User: The target is a carrier domain-containing protein from Streptomyces, possibly just one domain of it: MTHNLPEPAADLLRAILEALDIPHPATVGDSEVHARVLADRVMHTVVALHGVLDEGVTRHLGIEWTTAHLRERLAEHPPTGYRTAGIPRPGGERP

The starting binder is a nanobody: EVQLVESGGGLVQAGGSLRLSCAASGFTVSDYIMYWYRQAPGKEREWVAAISGGGRTEYADSVKGRFTISRDNSKNTVYLQMNSLKPEDTAVYYCNVALYDFETGLGYYWGQGTQVTVSS

Structure prediction before any mutation:
Amino acid sequence: MTHNLPEPAADLLRAILEALDIPHPATVGDSEVHARVLADRVMHTVVALHGVLDEGVTRHLGIEWTTAHLRERLAEHPPTGYRTAGIPRPGGERP
Amino acid sequence: EVQLVESGGGLVQAGGSLRLSCAASGFTVSDYIMYWYRQAPGKEREWVAAISGGGRTEYADSVKGRFTISRDNSKNTVYLQMNSLKPEDTAVYYCNVALYDFETGLGYYWGQGTQVTVSS
């Protein structure tokens, strides 16, 4: 599959993936914190998508501005506070 | 309850300045994009400025260089500093936010507005 999307659209899709693709919880107890973290990230993702696709209150801001805003929100809702099921790779950095 | 309350409008001579305030409650202003819009009599509401949670700003061309949007997170308040005012800036000014709630979906919230009148 080619990655031939215009860069602003590709960057928005990367930010959305970053929002949703967070580590899975290790146990049922960790599932509650995971669910709360994910819900906050979903909320901001939905607002950003409406901003890009809907001409309501975000018209004239453009996709790049909205993507930057989404990334700012994700930084305030990091995927922390629960143990993860996956084993982190060495250098396990996310975009 | 989500609430936006604008203040600071008034009558001012052309070339003068005003500072508008938008006090927000029911949500945290730094989590969302906050907007200023305005509506002159007989015209459609038009976008004026926006500020992101991280402090990124954007302006309509008609106000660029004259207006500055800013925020005070400790007061949960957004500001619009309006300099070099012109008669065509006469309008009711509104602040606005879009919020998403899982139970009610996307909602657009507006304040009551504050009148700005610029005399020639």

How does it sit?

Expert: Every structure and outcome here is computed, with no binding measured. Numbering is sequential along each chain, not by an antibody scheme.

The nanobody covers helices and a loop. Binder Y35, W47, A50 and E58 surround target L61 in that loop, while binder I33 spans target L61, W65 and H69. Binder Y37 and W110 lie against target V57. CDR2 meets target W65 and E72, binder D31 forms a salt bridge with target R73, and CDR3 reaches across target M43, V46, H50 and D54. This is our first template, meaning the best design so far.

User: How would you describe the impact of A50→D on binding?

Expert: Strongly negative, the prediction says. In the template, this CDR2 alanine rests against target L61. The variant cannot be placed reliably, plausibly because burying a charge beside leucine is costly. Alanine stays.

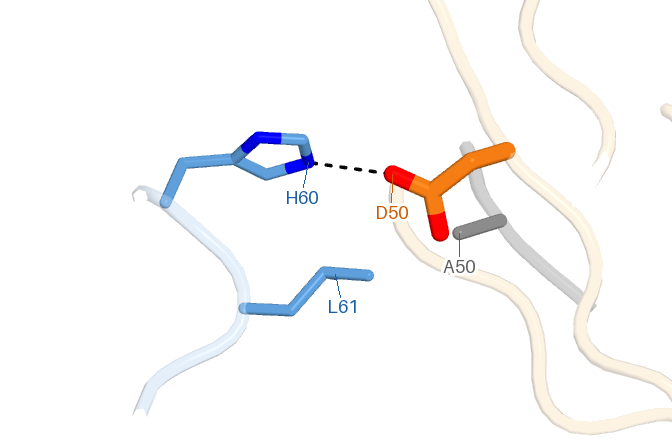
A50→D, with the old side chain gray, the new one orange, and target H60 and L61 blue. Each close-up shows one of several predicted models, with close polar atoms joined by dashes; the description keeps to bonds found in a majority of the models.

User: What is the expected binding outcome of G53→D + R56→Q + Y108→P?

Expert: Probably much diminished binding, with no dependable pose predicted. In CDR2, G53 grazes target H69, E72 and R73, and R56 lies on target W65 and A68. In CDR3, Y108 hydrogen-bonds to target D54 and touches target V57. Aspartate could crowd the helix and proline could distort CDR3, but their effects cannot be separated.

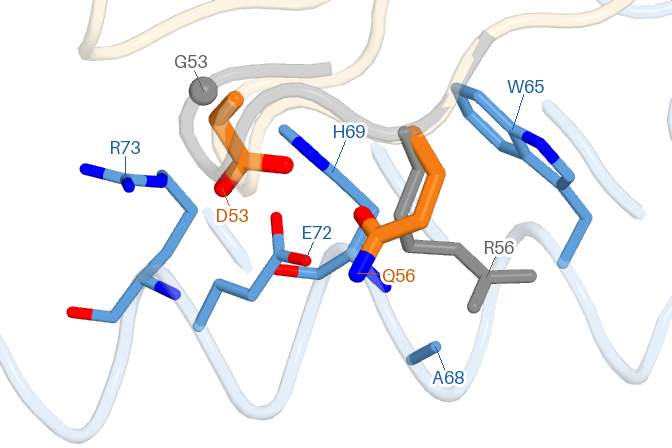
R56→Q and G53→D laid onto the template's pose, beside target W65, A68, H69, E72 and R73.

User: If we introduced S52→N, should we expect the binder to improve?

Expert: Yes, improvement is expected. This CDR2 serine touches target W65 and hydrogen-bonds to target E72. Asparagine keeps both and adds packing and a hydrogen bond with target H69, suggesting that its longer amide bridges these polar neighbors better. Binder T57 gains a backbone hydrogen bond to target W65, while binder G54 loses its own to target E72. This variant becomes the template.

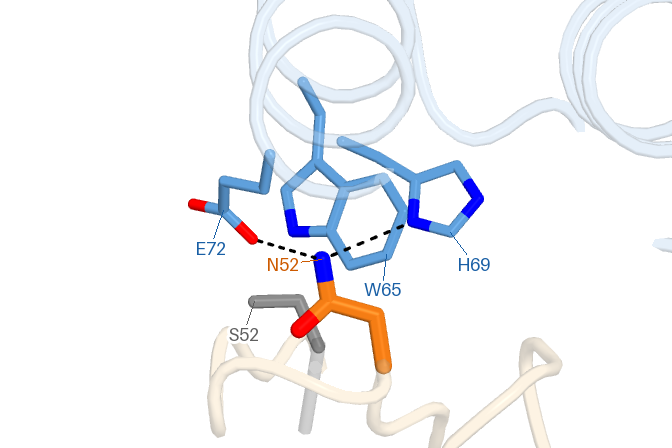
S52→N with target W65, H69 and E72.

User: Claim: the Y35→R + L99→Y + L106→V variant and the template bind about equally. True or false?

Expert: True, as modelled. CDR1 position 35 shifts its contact from target L61 to T58. In CDR3, position 99 has no lasting contact either way, and valine at 106 meets target H50 as leucine does. None of these swaps is kept.

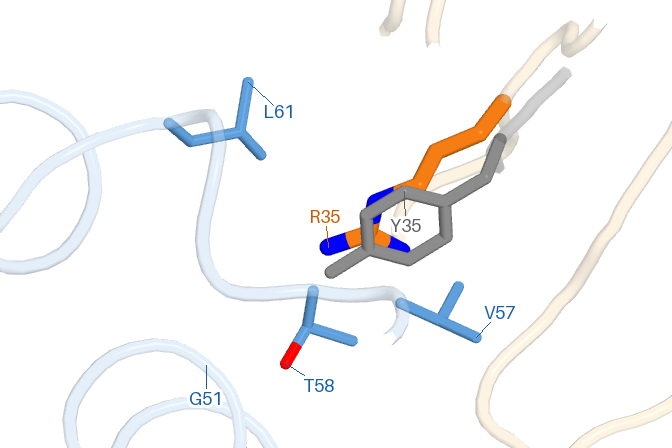
Y35→R with target G51, V57, T58 and L61.

User: Does Y108→F weaken or strengthen binding?

Expert: Neither; predicted binding is steady. In the current template, this CDR3 tyrosine hydrogen-bonds to target H50. Phenylalanine lacks the hydroxyl and settles against target V57, so nonpolar contact may offset the lost bond. Tyrosine stays.

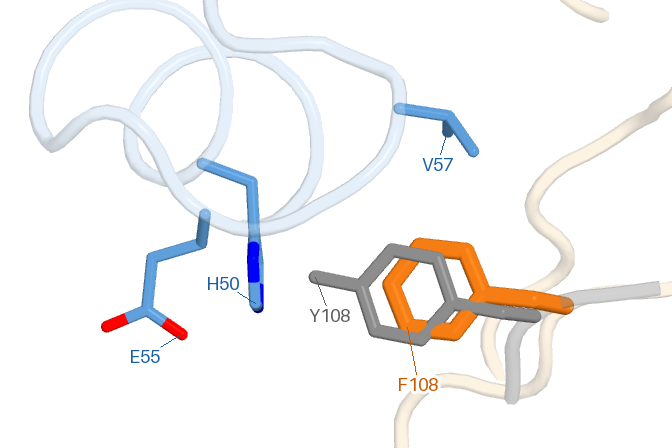
Y108→F with target H50, E55 and V57.

User: Would the D31→S + Y32→H + L106→F variant be preferred over the template?

Expert: Yes, it is predicted to bind better. In CDR3, phenylalanine keeps leucine's contact with target H50 and also reaches target V47, while binder Y108 regains its hydrogen bond to target D54.

CDR1 loosens: position 31 loses its salt bridge and backbone hydrogen bond to target R73, and position 32 leaves target M43, with both new residues only skimming the surface. Binder T57 also loses its bond to target W65. The ring's wider coverage is a plausible source of the gain, though no swap is isolated here. All three enter the template.

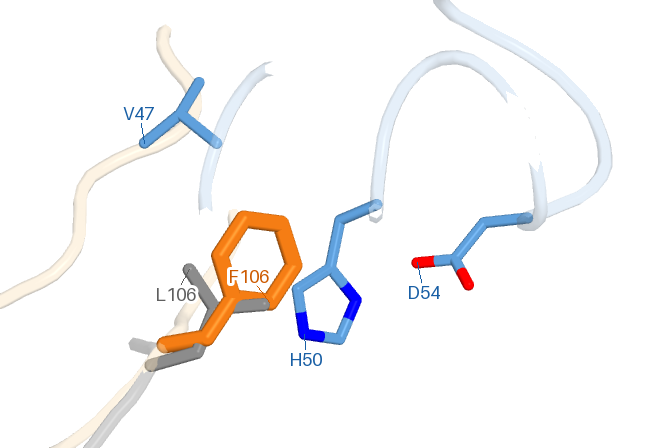
L106→F with target V47, H50 and D54.

User: How would you describe the impact of I33→W?

Expert: Very negative, by prediction. This CDR1 isoleucine nestles among target L61, W65 and H69. With tryptophan, no convincing arrangement emerges, probably because the double ring is too large for that space. Isoleucine stays.

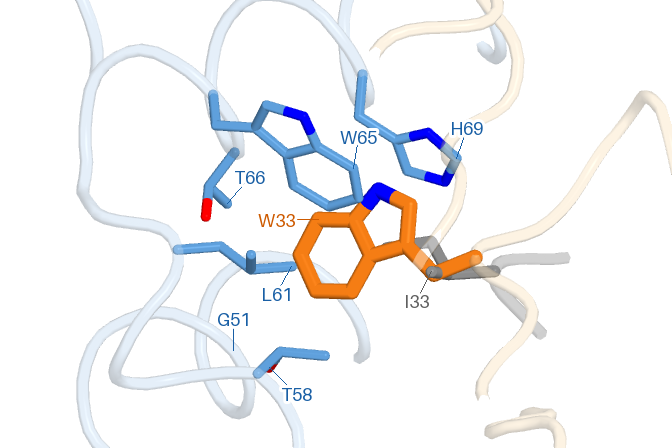
I33→W with target residues including L61, W65 and H69.

User: What is the expected outcome of G53→T + R56→K + T57→Y?

Expert: Much weaker binding is expected, so these CDR2 swaps are dropped. Threonine presses on target H69 and R73, where glycine merely brushes the latter. Lysine keeps arginine's contact with target W65 but loses its salt bridge to target E72. Position 57 goes from grazing target W65 to no stable contact. Crowding at 53 and the missing bridge could both contribute.

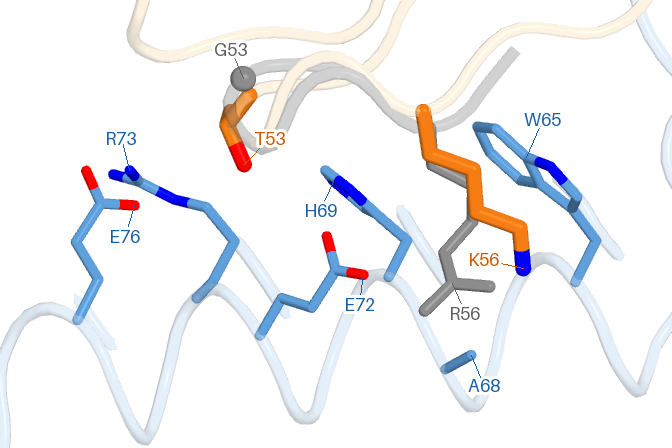
R56→K and G53→T with target residues including W65, H69, E72 and R73.

User: If we introduced G53→S alone, should we expect improvement?

Expert: No, expect a large decline. Serine replaces glycine's faint touch on target R73 with a hydrogen bond to target H69, but binder I33 loses contact with target L61. This CDR2 position may need glycine's small size or backbone freedom more than an added bond, which would also fit the variants carrying aspartate and threonine. Glycine stays.

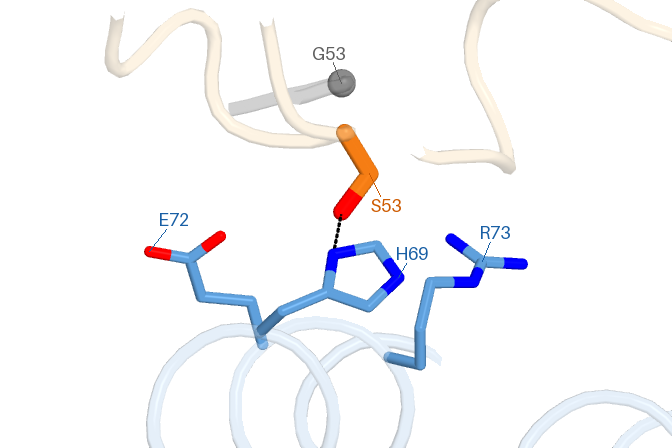
G53→S with target H69, E72 and R73.

User: Claim: the D101→G variant and the template bind about equally. True or false?

Expert: True, they are predicted to be about equal. Neither residue at this CDR3 position holds a contact with the target, which may be why removing the charge matters little. The template is unchanged.

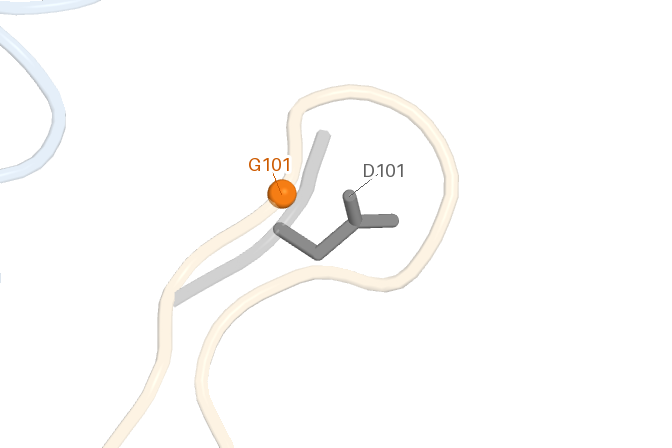
D101→G, with no target residue near enough to draw.

User: Does S31→N + H32→Y + F106→L weaken or strengthen binding?

Expert: It weakens predicted binding and is not kept. In CDR1, position 31 still only skims target H44 and R73, while tyrosine at 32 recovers contact with target M43. In CDR3, leucine holds target H50 but lets go of V47. That supports a role for the phenylalanine ring, although several swaps again come together.

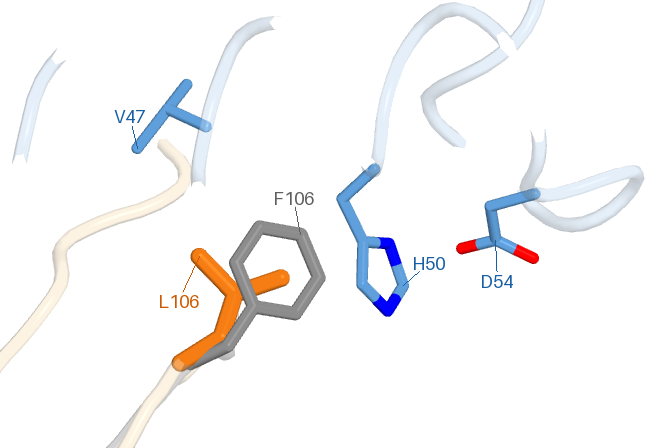
F106→L with target V47, H50 and D54.

User: Would the T57→V + Y100→L + F106→V variant be preferred for engaging the target?

Expert: No, the template is predicted to bind far better. CDR2 position 57 gains a backbone hydrogen bond to target W65, and CDR3 position 100 adds target V42 to M43 and V46. However, valine at 106 loses target V47, and binder Y108 trades its bond to target D54 for bonds to target H50 and the E55 backbone. The new contacts apparently cannot make up for removing the aromatic rings.

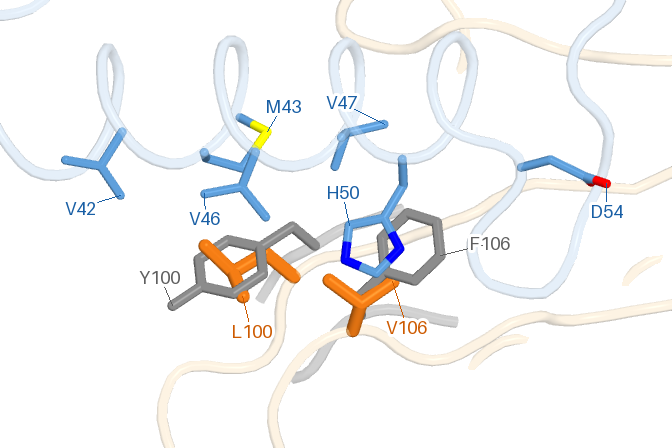
Y100→L and F106→V with target V42, M43, V46, V47, H50 and D54.

User: How would you describe the impact of I33→T + R56→L + F106→N?

Expert: Most likely very negative; the prediction finds no trustworthy pose. Binder I33, against target L61, W65 and H69, and binder F106, against target V47 and H50, both become smaller and polar. Leucine at 56 cannot form arginine's salt bridge with target E72. With all three CDRs altered, any swap could be responsible, and none is kept.

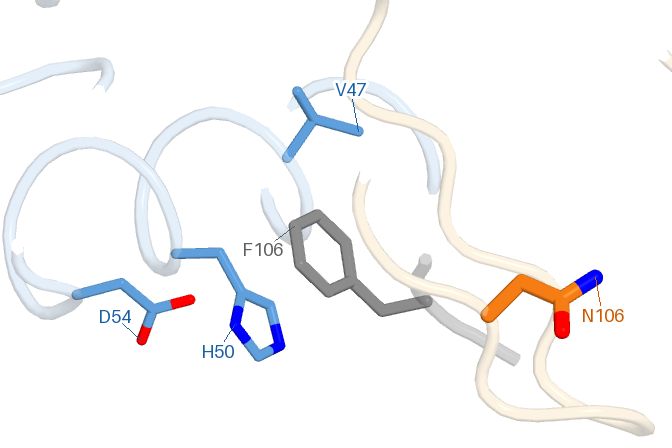
F106→N laid onto the template's pose, beside target V47, H50 and D54.

User: What is the expected binding outcome of T57→D?

Expert: Binding is expected to be about unchanged. Both residues at this CDR2 position only brush target W65, so the new charge can presumably remain in water. Threonine stays.

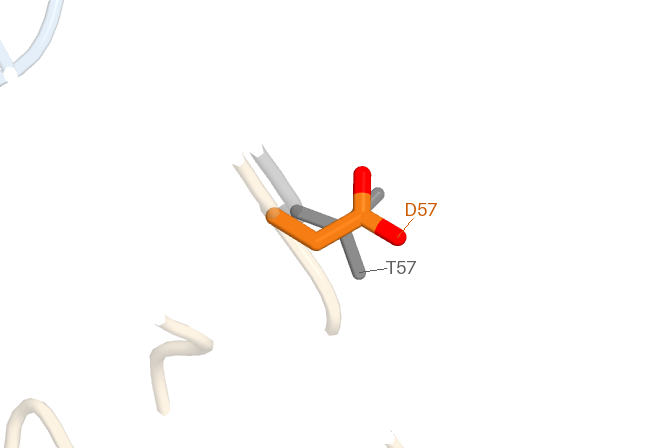
T57→D, with no target residue close enough to show.

User: If we introduced F106→A, should we expect the binder to improve?

Expert: No, expect a steep decline. Alanine still touches target H50 but no longer reaches V47, and a new hydrogen bond from binder Y108 to target H50 does not compensate. This swap isolates position 106 and suggests that the ring's broad nonpolar surface is what counts. Phenylalanine stays.

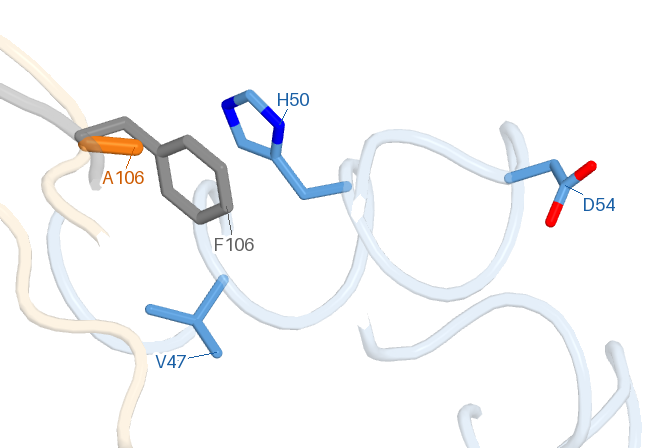
F106→A with target V47, H50 and D54.

User: Claim: the G54→N variant and the template bind about equally. True or false?

Expert: False; the variant is predicted to bind better. This CDR2 glycine hardly meets target E72 and R73, whereas asparagine lies against the glutamate and hydrogen-bonds to the arginine. A neutral amide seems well suited to these opposite charges, and there appears to be room for it, unlike at neighboring position 53. The swap joins the template.

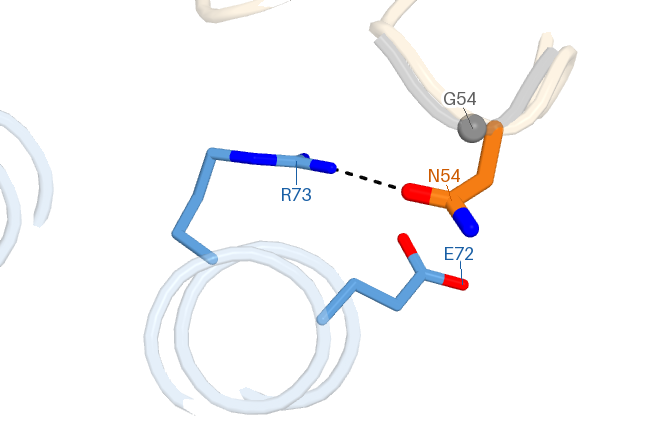
G54→N with target E72 and R73.

User: Does I33→L weaken or strengthen binding?

Expert: It greatly weakens computed binding. Leucine keeps this CDR1 position on target W65 and H69 but loses target L61, as does binder Y35. The two side chains are the same size, so isoleucine's branching near the backbone probably provides the fit. Isoleucine stays.

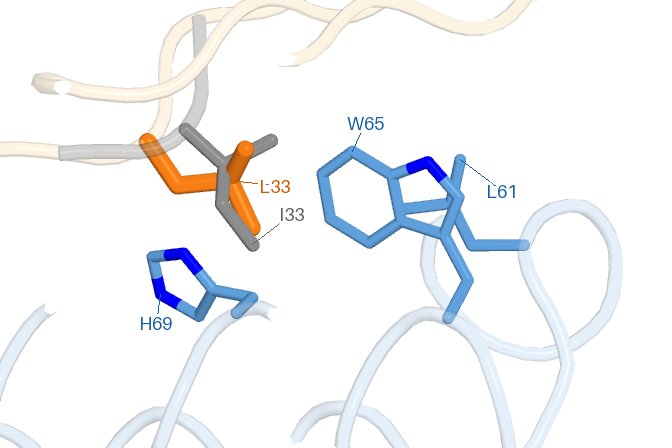
I33→L with target L61, W65 and H69.

User: Would the I33→L + Y35→H + G107→T variant be preferred over the template?

Expert: No, the template is expected to bind better and is retained. Leucine at 33 holds only target W65. Histidine at 35 just grazes target L61, where tyrosine rests on both T58 and L61, and binder H32 loses the contact it has with target M43 in this template. CDR3 position 107 makes no consistent contact either way. The decline is milder than with I33→L alone, which the contacts do not explain.

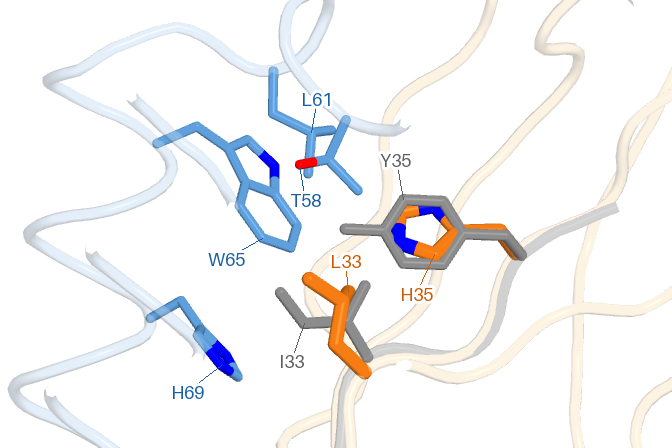
I33→L and Y35→H with target T58, L61, W65 and H69.

User: Which design is best overall?

Expert: The one carrying D31→S + Y32→H + S52→N + G54→N + L106→F: EVQLVESGGGLVQAGGSLRLSCAASGFTVSSHIMYWYRQAPGKEREWVAAINGNGRTEYADSVKGRFTISRDNSKNTVYLQMNSLKPEDTAVYYCNVALYDFETGFGYYWGQGTQVTVSS

It is predicted to bind far better than the starting design, with moderate confidence in the modelled interface.

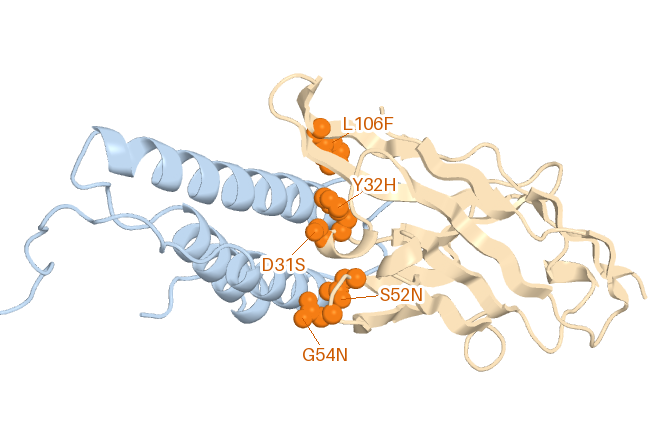
The final complex, with the target pale blue, the binder pale orange, and side chains that differ from the start as orange spheres.

User: What does this target want from a binder?

Expert: The predictions favor a closely fitted nonpolar core around target L61 and W65, with isoleucine at binder position 33 and a small alanine at 50, supported by binder Y35 and W47. Binder Y37, Y108 and W110 cover target V57, though the framework contacts are untested. Target V47 and H50 favor a broad ring, phenylalanine, at binder position 106, while binder Y100 covers target M43 and V46.

Along target H69, E72 and R73, they favor polar partners: asparagines at binder positions 52 and 54, with glycine between them. Binder R56 supplies a salt bridge, though its contribution is never isolated.

They argue against a charge at binder position 50, a side chain at 53, a different size or shape at 33, and a smaller residue at 106. Positions 57 and 101 appear more forgiving. An extra hydrogen bond looks useful only when the packing on target L61 and V47 survives.